Interviewer: How does a nanobody grip a surface that mixes greasy side chains with charges of both signs? That is the problem posed by our target, a Streptomyces ATP-grasp domain-containing protein.

The target sequence: MDALDVALLEPSDDWLASLPFEYTGRRIAMATLGEARCLSRPAFVKPPSDKSFPAAVYASGCCLPTGPELSLDVPVQISDVVTWAAEFRLYLLDGEVRTGSQYATFGRLDAERLDGHRYEDAVLKFADDLLATYGGSLPSAVVVDIGLLATPEHGATDQWAVVEANMAWFSNCYAADPDQVLDVVLRSAGPREQMTERDRRFCHVIEDTHLAR

The starting binder: DVQLVESGGGLVNPGGSLRLSCAASGRGFSLNTAGWFRQAPGKEREFVVAIINGIELNDAVSLEGRFTISRDNAKNTVYLQINSLRPEDTAVYYCASRRRGRRYDVPELGGFDYWGQGTLVTVSS

The predicted pose of the binder on its target:
């Protein structure tokens, strides 16, 4: 394993919070867990990538977990609570959508391939606009989830927004094209020496303390 | 460089109200992320309230909803409204802000980079 120097591409933890409101449709903040415990209203809170607690809507900060294993200094993502009429997972390679799938309708599992989907044109238009401006801030191989916002007053709106970005090598592909998914996954994980210069800042190298003795 | 100057402190009676101001100047900071801290004599500095990208964070249970942050981007100013003042609120109050583009992968209290000199609030006993 020490001779196999594997790098994994991962979007930065603060990428979503750095996007303008027109792409997120909601307020999003990076804070520490200690700061998030000071929430006085319902909010969606996402832990660090290690999933140390459930990503969920919490009624207030006092509902967030505590414990000796859970440092108050760890970063967390906080956002307004929104409802998604539909959610899609997109596999991106070199600034282009290679394949994708709907995965949810109003929060319920609903997998349907993007190719030929009733929302295909809207999804691709939003993704192309997003990537033209912010694609350079993502790894060359990545998963981005987008969704159609809903309100109680209107149900599904006409506003699309970014739900999140995830590493491609550890994401459920739902009904996406498996051959295209594989191309993206293979770019997103491999020998560090083969990663391009533009991807270097997104590389997460497997910690070798567990491998070397 | 970034400078934060607090004002509005003073002596107040219990049950009173006070509005603190924090005037910000310079480049390289963001009023989208601002906070208020306080330090009573002989105690550690403690968090009071913050606004981070429009999201308000306050210890409403511990502070009983008596502290509210607001901002006026046109005046480059952040405010702290303190209501129903008590003697235990006596402290030096500090305004803080975050460097523009700050990364969250560095552990720090609140992730605040710039601090004012503080303004004293004294609540008579």
């Amino acid at each position: 394993m020490d001779a196999l120097d594997v790098a994994l591409l991962e979007p930065s933890d603060d990428w979503l919070a750095s996007l303008p409101f027109e792409y997120t449709g909601r307020r999003i903040a990076m804070a520490t867990l200690g700061e998030a415990r000071c929430l006085s209203r319902p909010a969606f809170v996402k832990p660090p990538s290690d999933k140390s607690f459930p990503a969920a809507v919490y009624a207030s900060g006092c509902c967030l977990p505590t414990g000796p294993e859970l440092s108050l200094d760890v970063p967390v993502q906080i956002s307004d609570v929104v409802t998604w009429a539909a959610e899609f997972r997109l596999y991106l390679l070199d600034g282009e959508v290679r394949t994708g799938s709907q995965y949810a309708t109003f929060g319920r599992l609903d997998a349907e391939r993007l190719d030929g989907h009733r929302y295909e044109d809207a999804v691709l238009k939003f993704a192309d606009d997003l990537l033209a401006t912010y694609g350079g801030s993502l790894p060359s191989a990545v998963v981005v989830d987008i969704g159609l916002l809903a309100t109680p007053e209107h149900g599904a709106t006409d506003q699309w927004a970014v739900v999140e970005a995830n590493m491609a090598w550890f994401s459920n592909c739902y009904a996406a094209d498996p051959d295209q998914v594989l191309d993206v996954v293979l770019r997103s994980a491999g020998p560090r020496e083969q990663m391009t210069e533009r991807d270097r800042r997104f590389c997460h190298v497997i910690e070798d303390t567990h491998l070397a003795r | 460089d970034v400078q934060l100057v607090e004002s509005g402190g003073g002596l107040v009676n219990p049950g009173g109200s006070l509005r603190l101001s924090c005037a910000a100047s310079g480049r390289g900071f963001s009023l989208n992320t601002a906070g208020w801290f306080r330090q009573a004599p002989g105690k550690e500095r403690e968090f009071v309230v913050a606004i981070i990208n429009g999201i308000e964070l306050n210890d409403a249970v511990s502070l009983e909803g008596r502290f509210t942050i607001s901002r006026d981007n046109a005046k480059n100013t952040v405010y702290l409204q303190i209501n129903s003042l008590r003697p235990e609120d006596t402290a030096v109050y500090y305004c803080a802000s975050r460097r523009r583009g700050r990364r969250y992968d560095v552990p720090e209290l609140g992730g605040f980079d710039y601090w004012g000199q503080g303004t004293l609030v004294t609540v008579s006993s």

Designer: It has to cover the nonpolar groups without burying unpaired charges. Every structure and outcome here is computed, not measured. Mutations are always in the binder, and numbering is sequential along each chain.

Interviewer: Does G to D at position 54, with R to K at 98, sacrifice binding strength? G54's backbone hydrogen-bonds to target R27, while R98 grazes target M30 and E35.

Designer: No, predicted strength improves, and this becomes the parent, the design we build on. D54 keeps the backbone bond, K98 forms a salt bridge with target E35, and binder L109 replaces Y104 against target M30. The bridge plausibly helps, though neither mutation is tested alone.

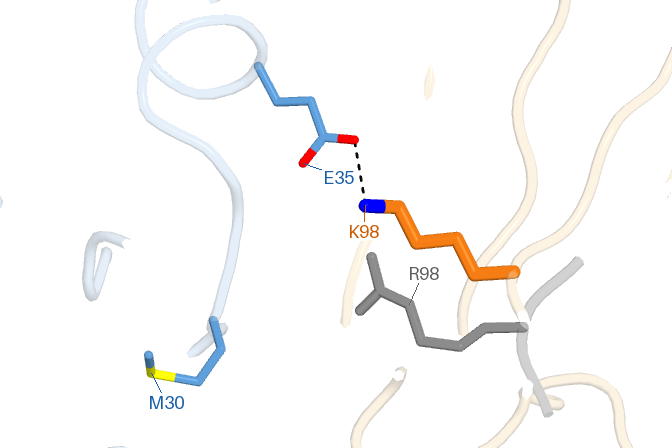
R to K at position 98, old side chain gray and new orange, with target M30 and E35 in blue. Dashes in these pictures mark polar contacts in a single prediction; the text counts only contacts that most of the models share.

Interviewer: How do L to N at position 57 and D to M at 59 affect affinity? L57 rests against target E35, C38 and L39; D59 brushes C38.

Designer: Predicted affinity drops sharply, with no reliable pose. Losing nonpolar contact at 57 may contribute.

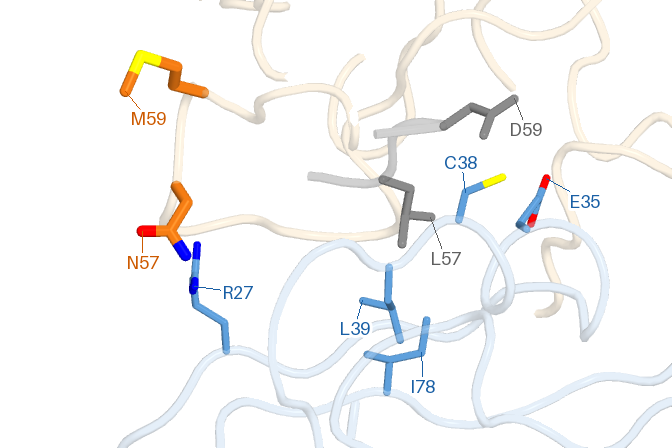
L to N at position 57 and D to M at 59, overlaid on the parent's pose by target E35, C38 and L39.

Interviewer: Does L to D at position 57, with V to G at 106, give the target a stronger partner? The leucine covers that same patch, and V106 touches target A17 and S18.

Designer: No, a far weaker one is predicted, without a dependable pose. Aspartate near target E35 could be repelled.

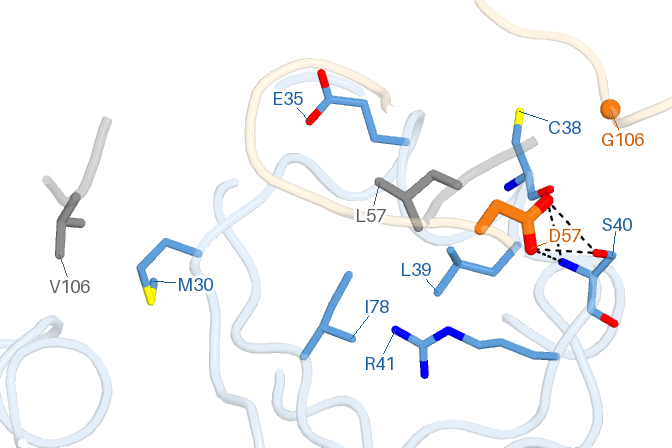
L to D at position 57 and V to G at 106, with target M30, E35, C38 and L39.

Interviewer: Should I prioritize N to K at position 53, L to Y at 57 and N to T at 58? Flanking the leucine's patch, N53 touches target A29 and bonds to I28's backbone, while N58 pairs backbones with target C38.

Designer: No, predicted binding falls steeply. No credible pose emerges to show which mutation is responsible.

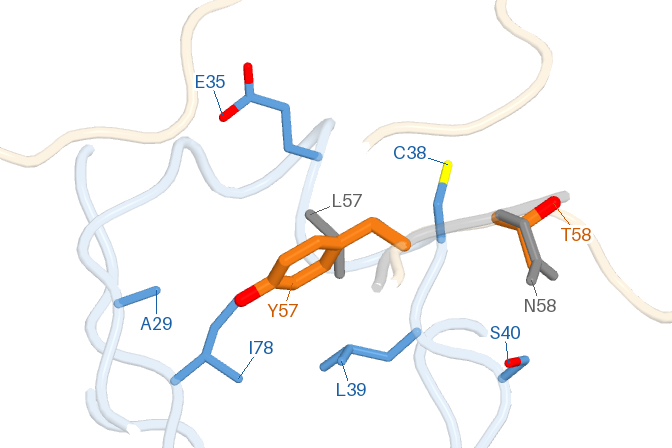
L to Y at position 57 and N to T at 58, overlaid on the parent's pose by target C38 and L39.

Interviewer: Is I to L at position 55, with L to N at 109, better, worse or the same? I55 contacts target R27, I28, A29 and I78; L109 contacts target M30 and P75.

Designer: Much worse in the prediction, with no settled placement. Disturbing two nonpolar contacts together may be too costly.

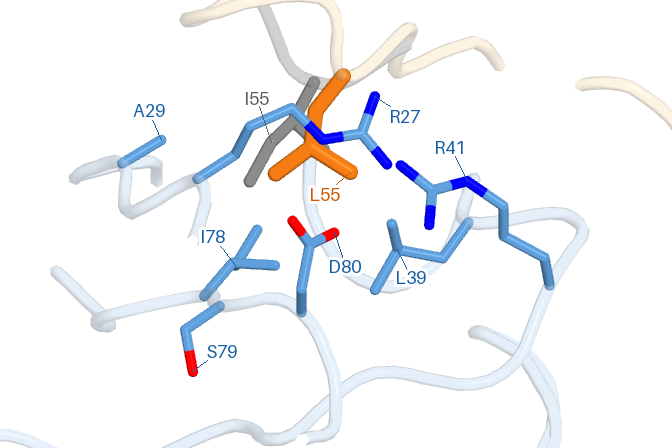
I to L at position 55, with target R27, A29 and I78.

Interviewer: Is binding worse or better with L to F at position 57, R to S at 103 and F to Y at 112? L57 still meets target E35, C38 and L39; R103 skims target S12, and F112 target E35.

Designer: Better, as modelled, making this the parent. F57 lies against target A31, E35, A36, L39 and I78, Y112 hydrogen-bonds to target E35, and S103 has no lasting contact. The ring probably fills the patch more fully, and the added hydroxyl may help.

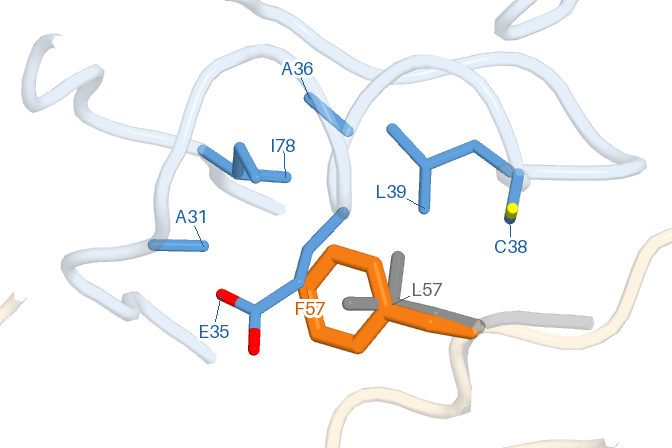
L to F at position 57, with target A31, E35, A36, L39 and I78.

Interviewer: Do D to W at position 54 and I to W at 55 sacrifice strength? D54's backbone bonds to target R27, and I55 sits against target R27, I28, A29 and I78.

Designer: Yes, much predicted strength is lost, along with any clear pose. Two bulky rings may not fit beside the target's strand.

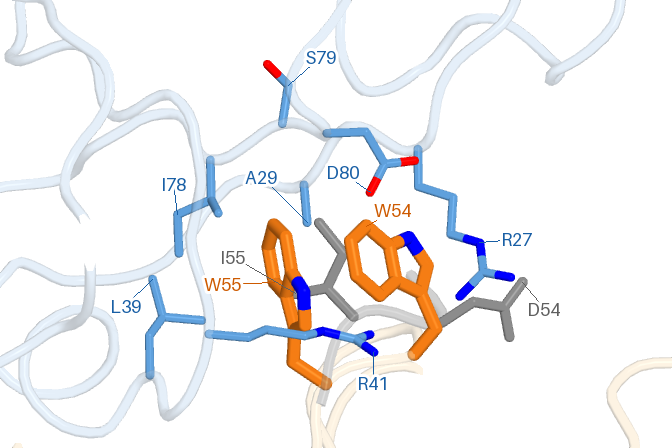
D to W at position 54 and I to W at 55, with target R27, A29 and I78.

Interviewer: Evaluate D to S at position 54, D to V at 59 and S to N at 103. D54 bonds to target R27, D59 touches target C38, and S103 has no regular partner.

Designer: Computed affinity decreases greatly, and placement is uncertain. Removing two acids near the target's arginines might hurt, but the contacts don't establish that.

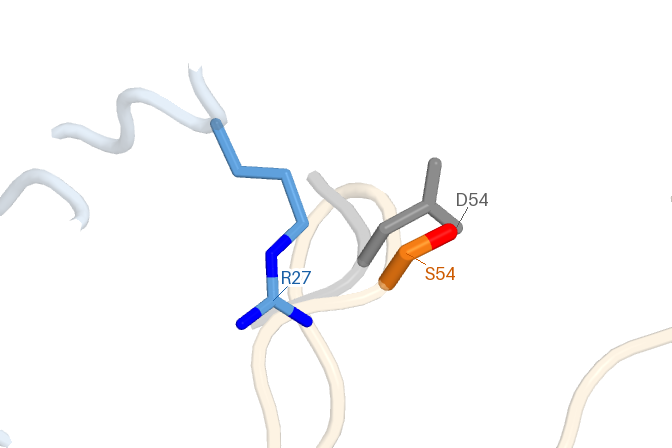
D to S at position 54, overlaid on the parent's pose by target R27.

Interviewer: Do F to Y at position 57 and K to G at 98 make a stronger partner? F57 fills the patch around target L39, and K98 pairs with target E35.

Designer: No, a much weaker one is expected, with no trustworthy pose. Glycine cannot form the salt bridge, and tyrosine may bury an unpaired hydroxyl.

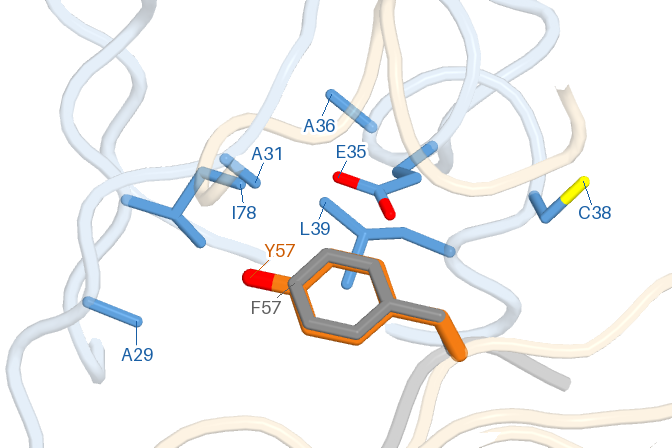
F to Y at position 57, overlaid on the parent's pose by target A31, L39 and I78.

Interviewer: Should I prioritize N to D at position 58 with S to Y at 103? N58's backbone bonds to target C38 and S40; S103 holds nothing steadily.

Designer: Yes, predicted binding rises, and this is the new parent. D58 keeps the bond to target C38, and Y103 finds no stable contact. Binder E56 gains salt bridges with target R27 and R41, and D59 meets target S40. Extra negative charge may suit those arginines, though the mutations aren't separated.

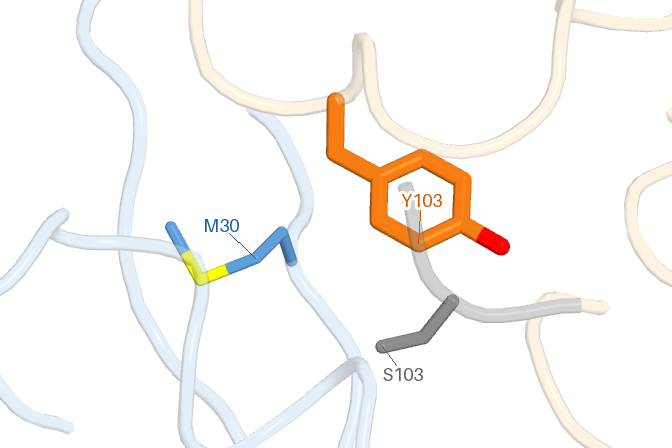
S to Y at position 103, with the old binder overlaid on the new pose and target M30 shown.

Interviewer: How does E to I at position 56, with Y to I at 103, compare with the parent? E56 bridges both target arginines, while Y103 lacks a steady partner.

Designer: Worse, by prediction. I56 only grazes target L39, I103 grazes target R201, and D59 loses its backbone bond to target C38. The missing salt bridges are the likeliest cause.

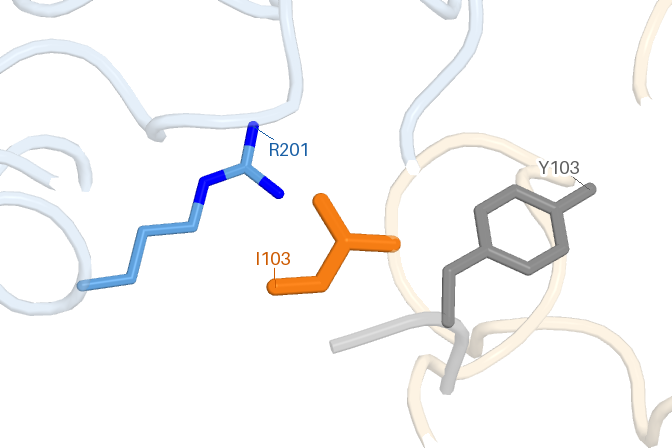
Y to I at position 103, with the old binder overlaid on the new pose and target R201 shown.

Interviewer: Is binding worse or better with E to A at position 56 and F to R at 57? E56 holds those arginines, and F57 covers target A31, E35, A36, C38, L39 and I78.

Designer: Far worse, as computed, with no convincing pose. This presumably forfeits the bridges while pushing charge into a largely nonpolar patch.

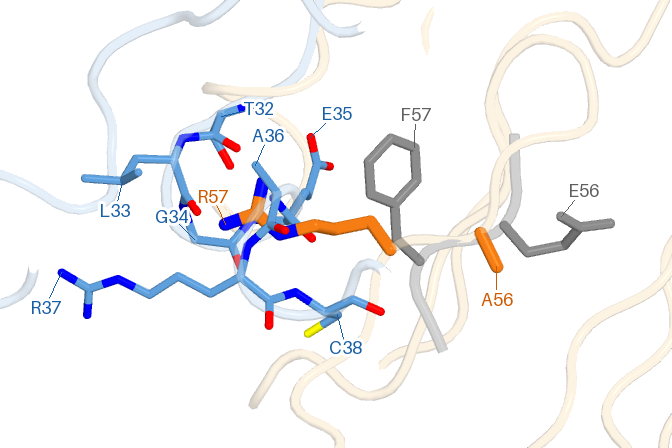
E to A at position 56 and F to R at 57, overlaid on the parent's pose by target E35, A36 and C38.

Interviewer: Do A to S at position 50, I to P at 55 and E to D at 108 sacrifice strength? A50 skims target E35, I55 contacts target R27, I28 and I78, and E108 has no consistent contact.

Designer: Yes, the predicted loss is large and the pose unresolved. Proline may distort the binder's CDR2 loop.

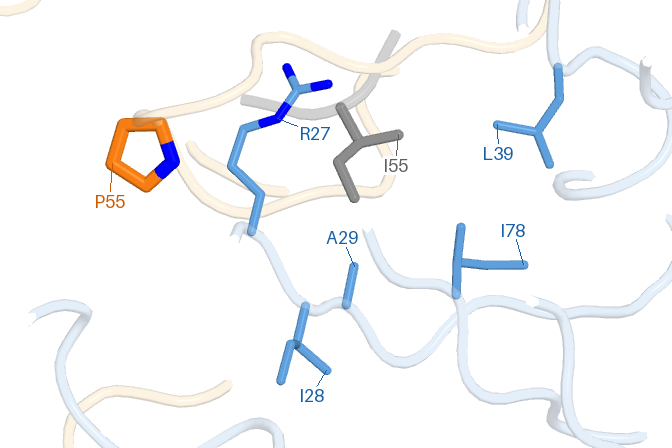
I to P at position 55, overlaid on the parent's pose by target R27, I28 and I78.

Interviewer: Evaluate I to K at position 52 with K to M at 98. I52 rests on target A29 and A31; K98 pairs with target E35.

Designer: Modelled affinity decreases sharply, leaving no reliable pose. Charging a nonpolar contact and removing a salt bridge could both hurt.

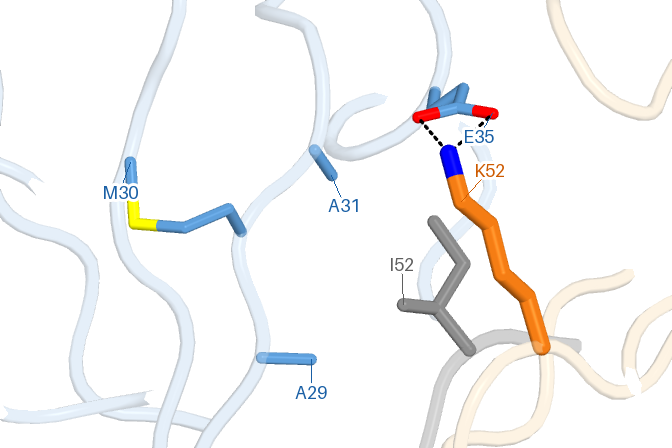
I to K at position 52, with target A29, A31 and E35.

Interviewer: Do I to L at position 55, E to T at 56 and Y to F at 104 make a stronger partner? I55 touches target R27, I28 and I78, E56 bridges target R27 and R41, and Y104 brushes target D14.

Designer: No, a far weaker one is predicted, and the pose shifts. L55 keeps similar contacts, F104 meets target D13, and T56 only hydrogen-bonds to target R41. Lost charge pairing and altered branching at 55 may both matter.

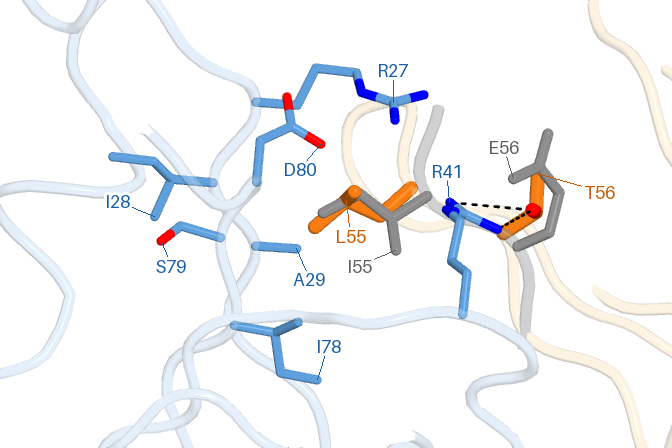
I to L at position 55 and E to T at 56, with target R27, I28, R41 and I78.

Interviewer: Should I prioritize F to L at position 57 with Y to R at 103? F57 spans the patch from target A31 to I78; Y103 has no firm contact.

Designer: No, predicted binding falls greatly. L57 reaches target E35, C38 and L39 but misses A31, A36 and I78. R103 grazes target H204, and E56 loses its bridge to target R27. Leucine probably underfills the patch.

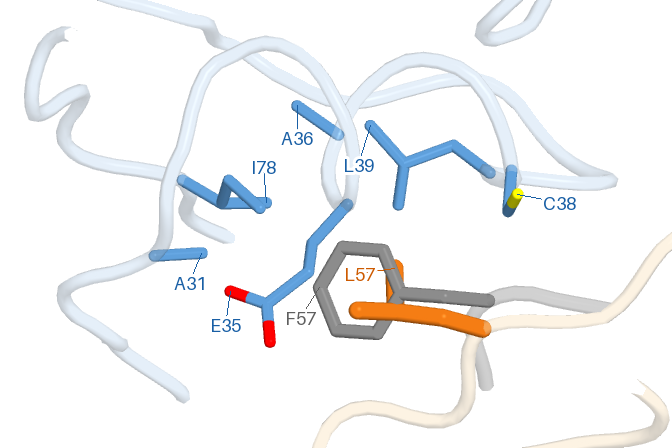
F to L at position 57, with target A31, E35, A36, C38, L39 and I78.

Interviewer: Which design comes out best?

Designer: The parent carrying D54, F57, D58, K98, Y103 and Y112. It is predicted to bind far better than the start, with moderate confidence in its interface.

Its sequence: DVQLVESGGGLVNPGGSLRLSCAASGRGFSLNTAGWFRQAPGKEREFVVAIINDIEFDDAVSLEGRFTISRDNAKNTVYLQINSLRPEDTAVYYCASKRRGRYYDVPELGGYDYWGQGTLVTVSS

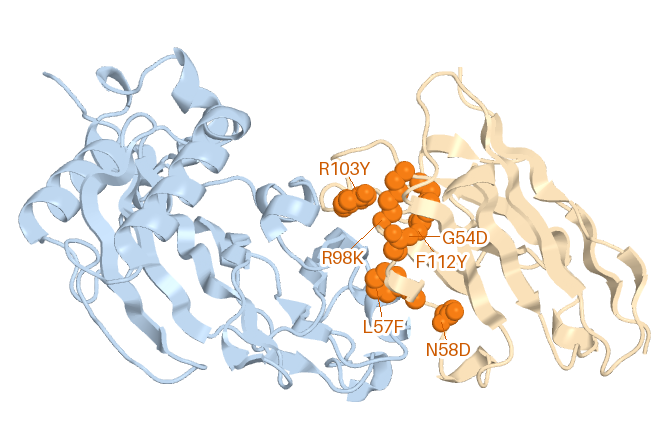
The final complex, target pale blue and binder pale orange, with side chains that differ from the start as orange spheres.

Interviewer: What does this target want from a binder?

Designer: The predictions favor a nonpolar CDR2 core: phenylalanine at 57, between the target's helix and strands, and isoleucines at 52 and 55. Around it, they favor glutamate at 56 for target R27 and R41, lysine at 98 and tyrosine at 112 for target E35, and aspartates at 54, 58 and 59, which bond through their backbones. Position 103 shows little direct role.

Because mutations always come in groups, individual preferences are inferences. Still, the predictions argue against polar, charged or smaller residues at 57, charge at 52, reshaping 55, and giving up the salt bridges at 56 or 98.